User: My target is a HypC/HybG/HupF family hydrogenase formation chaperone from Planctomycetota, and my binder is an antibody Fv.

Target: MCLAIPGRVVRWIERESPFCEAEIQFFEVYRKCNMSCVPEAEEGDYVIVHAGVAISKVDTAIAEQLLIEISSSDVWDELHGSEA

Starting design: VH: QVQLVQSGAEVKKPGSSVKVSCKASGGIFRNWTISWVRQAPGQGLEWMGGIMPILGRTNYAQKFQGRVTITADESTSTAYMELSSLRSEDTAVYYCARGTLVLPPILDIWGQGTMVTVSS VL: DIQMTQSPSTLSASVGDRVTITCRASRDIYKDLAWYQQKPGKAPKLLIYLASRLQSGVPSRFSGSGSGTEFTLTISSLQPDDFATYYCQQTIASYPSTFGGGTKVEIK

Predicted starting complex, target first:
Amino acid sequence: MCLAIPGRVVRWIERESPFCEAEIQFFEVYRKCNMSCVPEAEEGDYVIVHAGVAISKVDTAIAEQLLIEISSSDVWDELHGSEA
Amino acid sequence: QVQLVQSGAEVKKPGSSVKVSCKASGGIFRNWTISWVRQAPGQGLEWMGGIMPILGRTNYAQKFQGRVTITADESTSTAYMELSSLRSEDTAVYYCARGTLVLPPILDIWGQGTMVTVSS
Amino acid sequence: DIQMTQSPSTLSASVGDRVTITCRASRDIYKDLAWYQQKPGKAPKLLIYLASRLQSGVPSRFSGSGSGTEFTLTISSLQPDDFATYYCQQTIASYPSTFGGGTKVEIK
């Protein structure tokens, strides 16, 4: 993942150090992401993901605004490039 | 305040089509998802399909395969659902409902419903 | 499609009772489940989303729980306004949505 975009934590896979990992939802796409920077995140929370790493939590209102902006721009095509 | 207002009741013959409209006001339509849900008399809710107007992406329940078409016109803030090859079993109230892009397709605002009666 | 099985189909209760309605998904839907209330002649009203998050304006006597395949809606102390039909809906983004069959809560 080369984009810094918000995603929703849908399922923790591994919470213990050194490999923290969760499944993250980006619209209809689901991806595994590294969670080392946000060990406090819970399922249902939104996180900002860059290069496959969740770097911070964001509240839902901020996540919604960011995803709306992304869905109205060329970033949408980059997020769904795997569909081509 | 956000509202969804649907077109009026319709009476149709078997084999024909119906197109129900759903006009949005009080919000930013292009940023929503719009779903269509029907309810036959005395029965439960049945999701038919939905659209993300900003992307033009649609998703349909398999049961309505090939019979339902959902569209949106951003310039009029209106979504449409067209159901073809009507049968008596299609007699129902048809609802449109709004969701957002960022949450799962939950339906927080609903239209008033449109009764479609299919009779021979 | 994901099948949603809701039980009971009909429930008789009195004002003040604790009411529990269950919903089971045919596969793991994480916490992507919503609950709706519908009264005769009216459109459904969203009560709960993400299995447990209360929609704005909904009384706190309503609560939801569950994850994976099994979910519950609870009304802690039934009020006269709560006699209605309740529906669950799976809201997982990668699948077409589906509703449960409904639970009618009737006055005893």

What is the site like?

Advisor: It combines helical target residues, including Glu64, Leu67, Ile68 and Trp76, with strand residues such as Arg8, Tyr30 and Tyr46 and a loop bearing Phe27 and Glu28. All structures and outcomes here are computed predictions, not assay results. Numbering runs sequentially along each chain, without an antibody scheme. Each trial alters the parent sequence, meaning the best design so far.

User: How does affinity change with alanine in place of heavy Val102, leucine in place of heavy Pro104 and asparagine in place of light Ser94?

Advisor: Predicted affinity rises greatly, and all three swaps enter the parent sequence. Heavy Ala102 keeps the backbone hydrogen bond to target Tyr46, and both it and heavy Leu101 gain one to target Glu64. Perhaps the smaller side chain lets the CDR-H3 loop settle closer. Heavy position 104 leaves target Arg8, while light Asn94 bonds to the backbone of target Glu28. No single swap can take the credit.

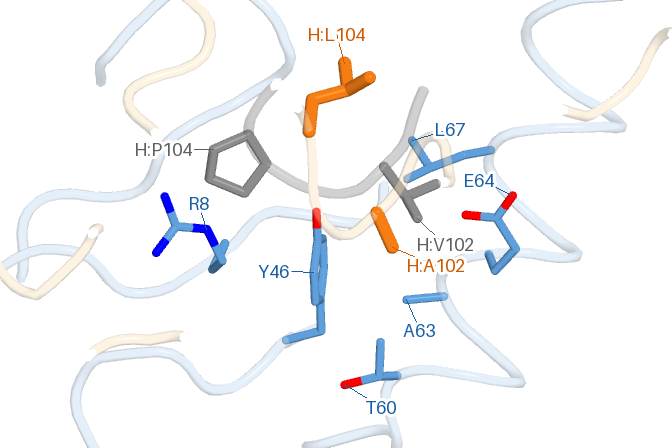
Heavy Ala102 and Leu104 swaps with target Arg8, Tyr46 and Glu64, showing old side chains gray, new ones orange and the target blue. Dashes in these pictures mark polar contacts in a single prediction; the text goes by what most predictions agree on, which may be fewer bonds.

User: Would glycine in place of heavy Leu101, with glutamate in place of light Asp32, bind less well than the parent sequence?

Advisor: Yes, far less well in the prediction. Glycine gives up leucine's packing against target Leu67 and Ile68 and its backbone bond to Glu64, and the antibody shifts. Light Glu32 preserves the salt bridge to target Arg8, so the missing leucine seems the likelier cause.

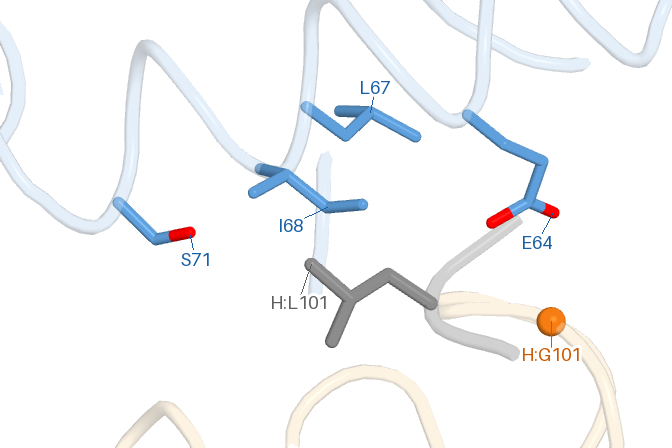
Glycine in place of heavy Leu101, with target Glu64, Leu67 and Ile68.

User: True or false: leucine in place of heavy Thr100, with arginine in place of light Tyr30, would boost affinity.

Advisor: False; predicted affinity goes down. Heavy Leu100 still meets target Glu64. Light Arg30 pairs with target Glu23 but sits near target Arg11, where repulsion may offset the gain. Light Asn94 also loses its hold on target Glu28.

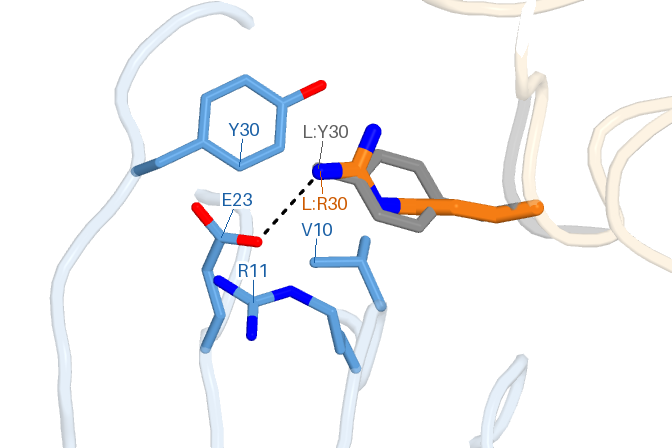
Arginine in place of light Tyr30, with target Val10, Arg11 and Glu23.

User: Is arginine in place of heavy Leu55, with threonine in place of light Ser97, predicted to strengthen or weaken binding?

Advisor: It is predicted to strengthen it, and both swaps carry forward. In CDR-H2, arginine gives up leucine's contact with target Phe27 but still lies against Trp76, adding a salt bridge to Asp77 and a hydrogen bond to the Ser71 backbone. Its long stem and charged tip plausibly suit this aromatic and acidic patch. Light position 97 makes no lasting contact either way.

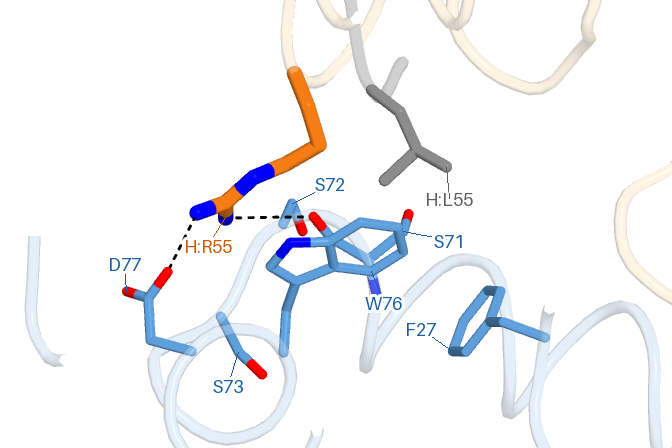
Arginine in place of heavy Leu55, with target Ser71, Trp76 and Asp77.

User: Should aspartate in place of heavy Leu103, with histidine in place of heavy Pro105, count as a gain of binding?

Advisor: No, it is predicted to lose binding. Aspartate trades packing on target Thr60 for a hydrogen bond to Tyr46, which may not repay the cost of drawing a charge out of water. Heavy position 105 stays off the target, and light Arg53 loses its salt bridge to target Asp45.

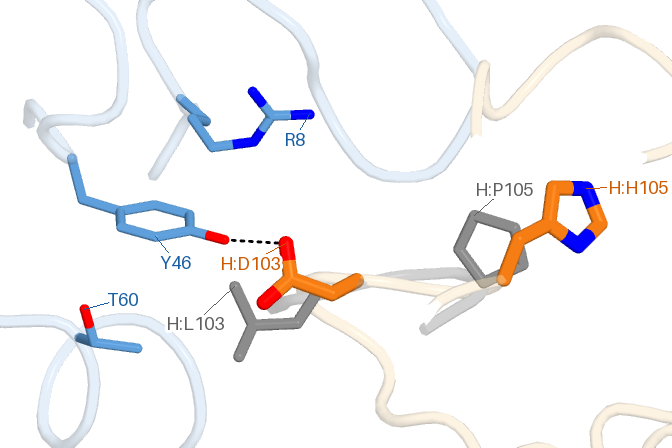
Heavy Asp103 and His105 swaps, with target Tyr46 and Thr60.

User: Is complex formation favoured or disfavoured by glycine in place of heavy Ile54, methionine in place of heavy Leu103 and tyrosine in place of light Lys31?

Advisor: Strongly disfavoured, by prediction. Where lysine only grazes target Glu43, tyrosine bonds to the backbones of target Val9, Val10 and Gly44. But glycine abandons target Ser71 and Ser72, and methionine hardly reaches target Thr60. The lost packing may outweigh the new bonds.

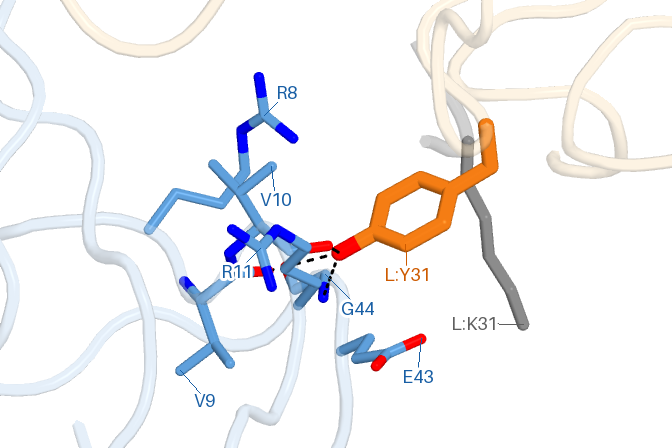
Tyrosine in place of light Lys31, with target Val9, Val10, Glu43 and Gly44.

User: How does aspartate in place of heavy Leu103 change affinity when paired with valine in place of light Ile92?

Advisor: It lowers predicted affinity sharply. Aspartate again loosens the contact with target Thr60, this time without bonding to Tyr46. Light position 92 only brushes target Tyr30 before and after, so suspicion falls on the aspartate.

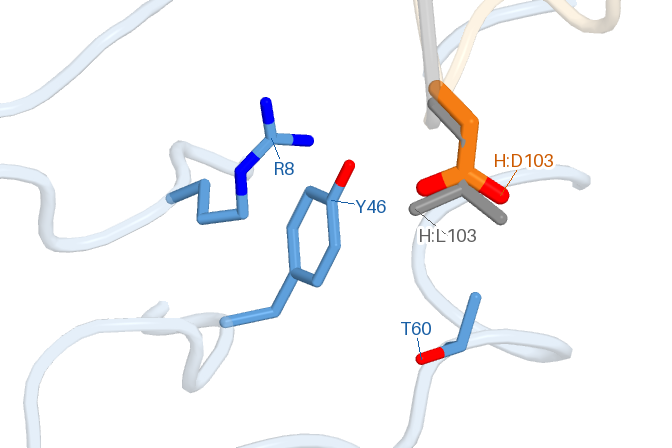
Aspartate in place of heavy Leu103, with target Tyr46 and Thr60.

User: Would leucine in place of heavy Met52, with glycine in place of heavy Ala102, bind less well?

Advisor: Yes, modelled binding is much weaker. Leucine loses methionine's contact with target Trp76, and glycine loses alanine's bonds and packing with target Tyr46 and Glu64. Neighbouring heavy Leu101 loosens too, suggesting that a more flexible loop seats poorly.

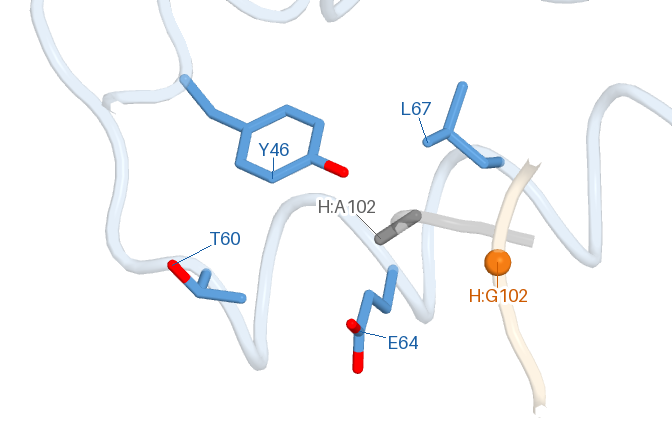
Glycine in place of heavy Ala102, with target Tyr46 and Glu64.

User: True or false: serine in place of light Leu50, with leucine in place of light Ala93, would boost affinity.

Advisor: False; computed affinity falls steeply. Serine scarcely reaches target Arg8, which the original leucine rests against. Light Leu93 touches target Phe27 and Glu28 but lacks alanine's backbone bond to target Tyr30, perhaps because its bulk displaces the loop.

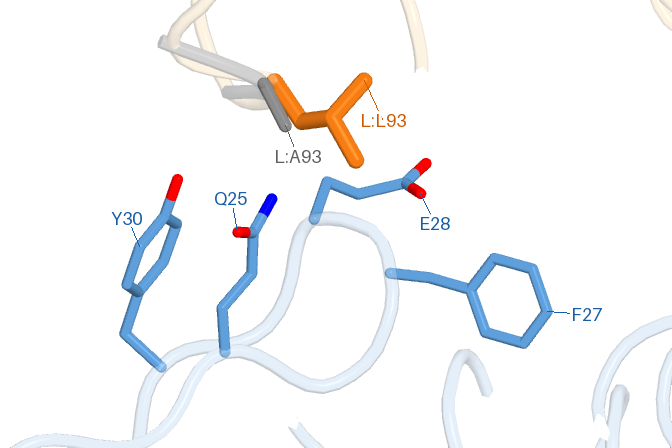
Leucine in place of light Ala93, with target Phe27, Glu28 and Tyr30.

User: Does asparagine in place of heavy Thr100, with arginine in place of light Lys31, strengthen or weaken binding?

Advisor: It is predicted to weaken it greatly. Arginine turns a glancing contact with target Glu43 into a salt bridge, but asparagine loses most of threonine's packing on target Glu64. Backbone bonds from heavy Leu101 to target Glu64 and heavy Ala102 to target Tyr46 also vanish, which probably costs more.

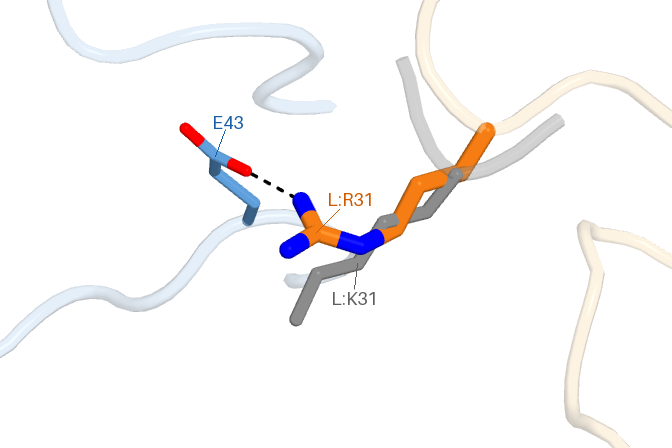
Arginine in place of light Lys31, with target Glu43.

User: Is histidine in place of heavy Pro105, with valine in place of light Ile92, a gain-of-binding variant?

Advisor: Yes, it gains predicted binding and becomes the parent sequence. The contacts do not explain why: heavy position 105 still has no stable partner, light position 92 still skims target Tyr30, and light Ala93 merely moves some packing from target Tyr30 to Gln25. Each swap appears earlier in a losing trial with heavy Asp103, which further implicates that aspartate.

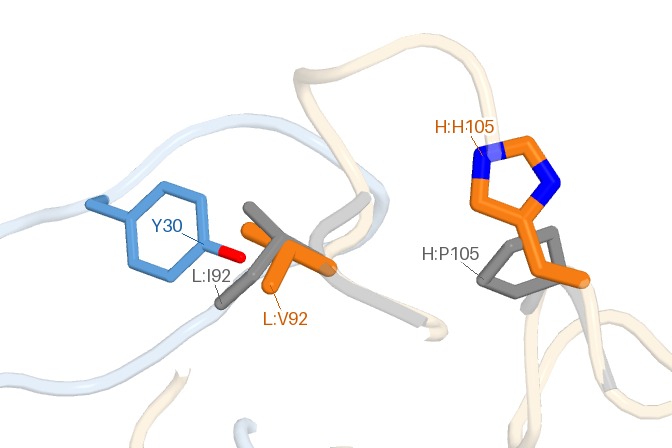
Light Val92 and heavy His105 swaps, with target Tyr30.

User: Is the complex favoured or disfavoured by phenylalanine in place of heavy Trp32, isoleucine in place of heavy Met52 and isoleucine in place of heavy Thr58?

Advisor: Neither; predicted binding is about the same, so the parent sequence stays. Heavy positions 32 and 58 remain off the target, and heavy position 52 lets go of target Trp76. Heavy Arg55 loses its polar links, but new contacts, including its packing on target Phe27, may compensate.

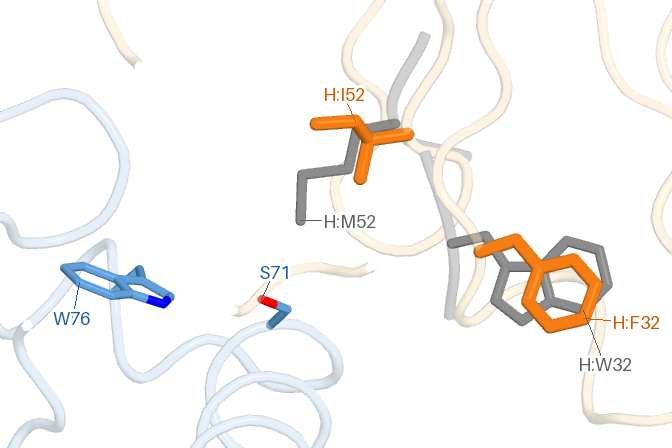
Heavy Ile52 and Phe32 swaps, with target Ser71 and Trp76.

User: How does affinity change with threonine in place of heavy Ile54 and valine in place of light Tyr30?

Advisor: It is expected to stay about level, and neither swap is kept. Threonine retains target Ser72, though not Ser71. Valine covers target Val10 and Arg11 as tyrosine does and adds Glu43, so an aromatic ring seems dispensable here.

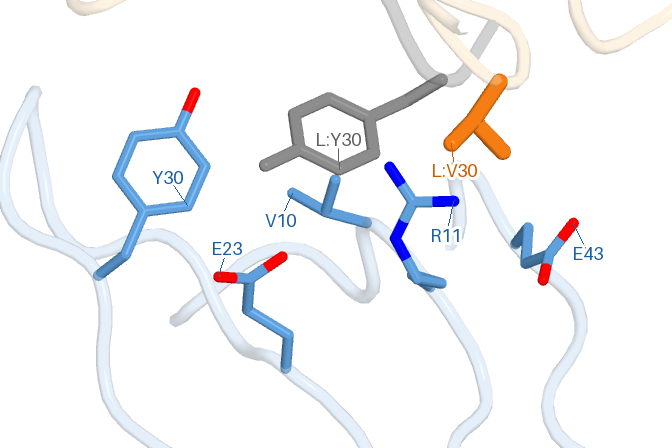
Valine in place of light Tyr30, with target Val10, Arg11 and Glu43.

User: Would tyrosine in place of heavy Asn31, with serine in place of heavy Arg55, bind less well?

Advisor: Yes, the prediction is weaker binding. Tyrosine rests on target Ile68 just as asparagine does. Short, neutral serine loses arginine's links to target Ser71 and Asp77 and most of its contact with Trp76, the likelier explanation.

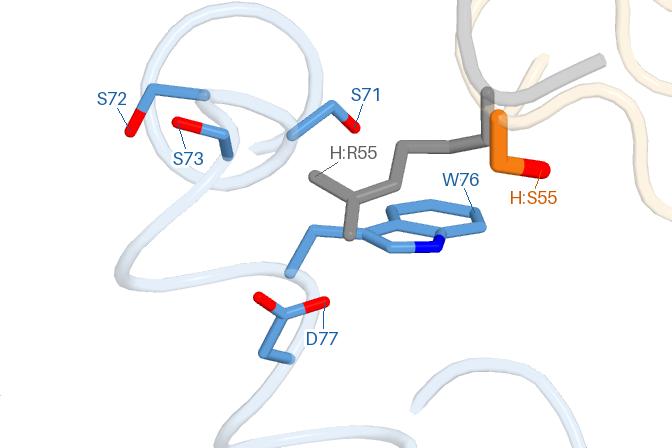
Serine in place of heavy Arg55, with target Ser71, Trp76 and Asp77.

User: True or false: tyrosine in place of heavy Asn31, with aspartate in place of heavy Leu103, would boost affinity.

Advisor: False; modelled affinity drops. Tyrosine keeps the contact with target Ile68, while aspartate exchanges target Thr60 for a bond to Tyr46, and heavy Ala102 loses packing on target Glu64. Aspartate thus fares poorly with three different partners, although it is never tried alone.

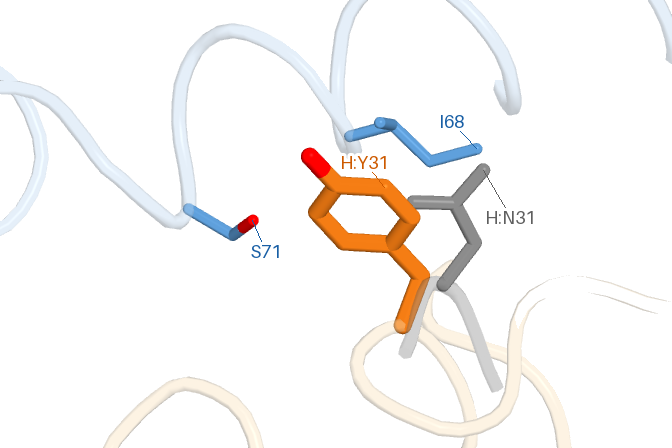
Tyrosine in place of heavy Asn31, with target Ile68 and Ser71.

User: Does isoleucine in place of heavy Leu101, with proline in place of heavy Ala102, strengthen or weaken binding?

Advisor: Predicted binding weakens greatly. Isoleucine keeps target Phe27 but trades Leu67 and Ile68 for Ser71. Proline packs against target Glu64 and Leu67, yet both positions lose their backbone bonds. Proline has no amide hydrogen to donate and isoleucine branches close to the backbone, so either could spoil the fit.

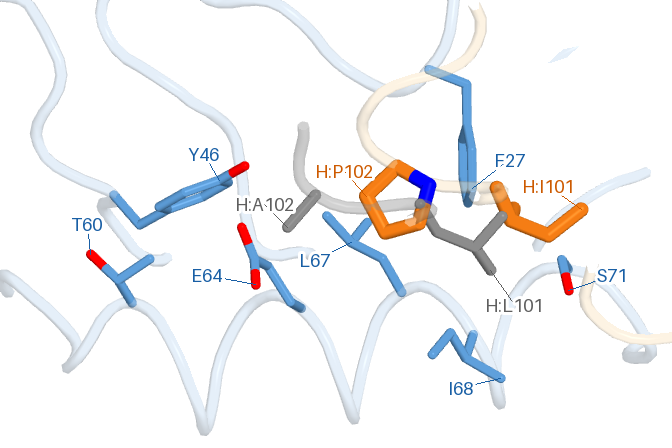
Heavy Ile101 and Pro102 swaps, with target Phe27, Tyr46, Glu64 and Leu67.

User: Should glycine in place of heavy Ala102, with methionine in place of heavy Leu104, count as a gain of binding?

Advisor: No, a large loss is predicted. Methionine meets target Phe27 as leucine does. Glycine keeps the backbone bonds to target Tyr46 and Glu64 this time but loses the packing against them, suggesting that alanine's methyl group matters in itself.

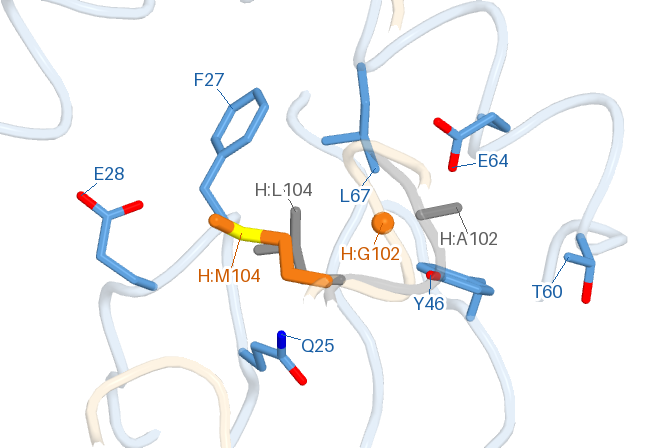
Heavy Gly102 and Met104 swaps, with target Phe27, Tyr46 and Glu64.

User: Is complex formation favoured or disfavoured by valine in place of heavy Ala102 and serine in place of light Asn94?

Advisor: Disfavoured, according to the prediction. Both swaps restore starting residues. Valine adds contact with target Thr60 and Ala63, but it and heavy Leu101 lose their backbone bonds to target Glu64, as though the extra bulk props the loop away. Serine keeps target Tyr30 but loses Glu28.

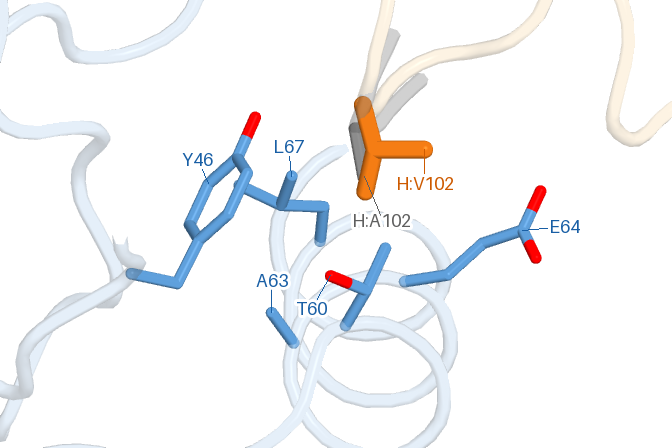
Valine in place of heavy Ala102, with target Tyr46, Thr60, Ala63 and Glu64.

User: Which design is best overall?

Advisor: The one carrying heavy Arg55, Ala102, Leu104 and His105 with light Val92, Asn94 and Thr97. It is predicted to bind far better than the start, with a confidently modelled interface.

Final design: VH: QVQLVQSGAEVKKPGSSVKVSCKASGGIFRNWTISWVRQAPGQGLEWMGGIMPIRGRTNYAQKFQGRVTITADESTSTAYMELSSLRSEDTAVYYCARGTLALLHILDIWGQGTMVTVSS VL: DIQMTQSPSTLSASVGDRVTITCRASRDIYKDLAWYQQKPGKAPKLLIYLASRLQSGVPSRFSGSGSGTEFTLTISSLQPDDFATYYCQQTVANYPTTFGGGTKVEIK

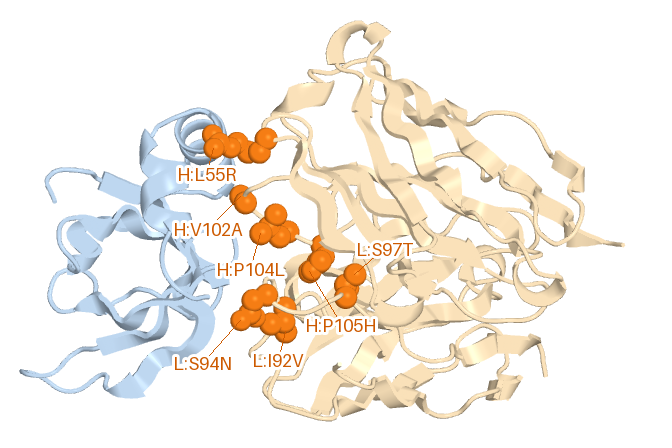
The final complex, with the target pale blue, the binder pale orange and changed side chains as orange spheres.

User: What does this target want from a binder?

Advisor: The predictions favour a CDR-H3 whose backbone bonds to target Tyr46 and Glu64. Since the swaps come in groups, individual preferences are inferences: heavy Thr100 against target Glu64, heavy Leu101 on the hydrophobic patch of target Phe27, Leu67 and Ile68, a small alanine at heavy 102, and leucines at heavy 103 and 104 against target Thr60 and Phe27.

Around that core, they favour complementary charges, with heavy Arg55 beside target Trp76 and Asp77, heavy Arg57 at target Glu28, light Asp32 at target Arg8 and light Arg53 at target Asp45. Small light Ala93 suits the backbone bond to target Tyr30, and an uncharged side chain at light 30 suits target Val10 and Arg11.

They disfavour glycine or isoleucine at heavy 101, glycine, proline or valine at heavy 102, aspartate at heavy 103, and a positive charge beside target Arg11. New polar contacts at the edge do not appear to make up for loosening the central loop.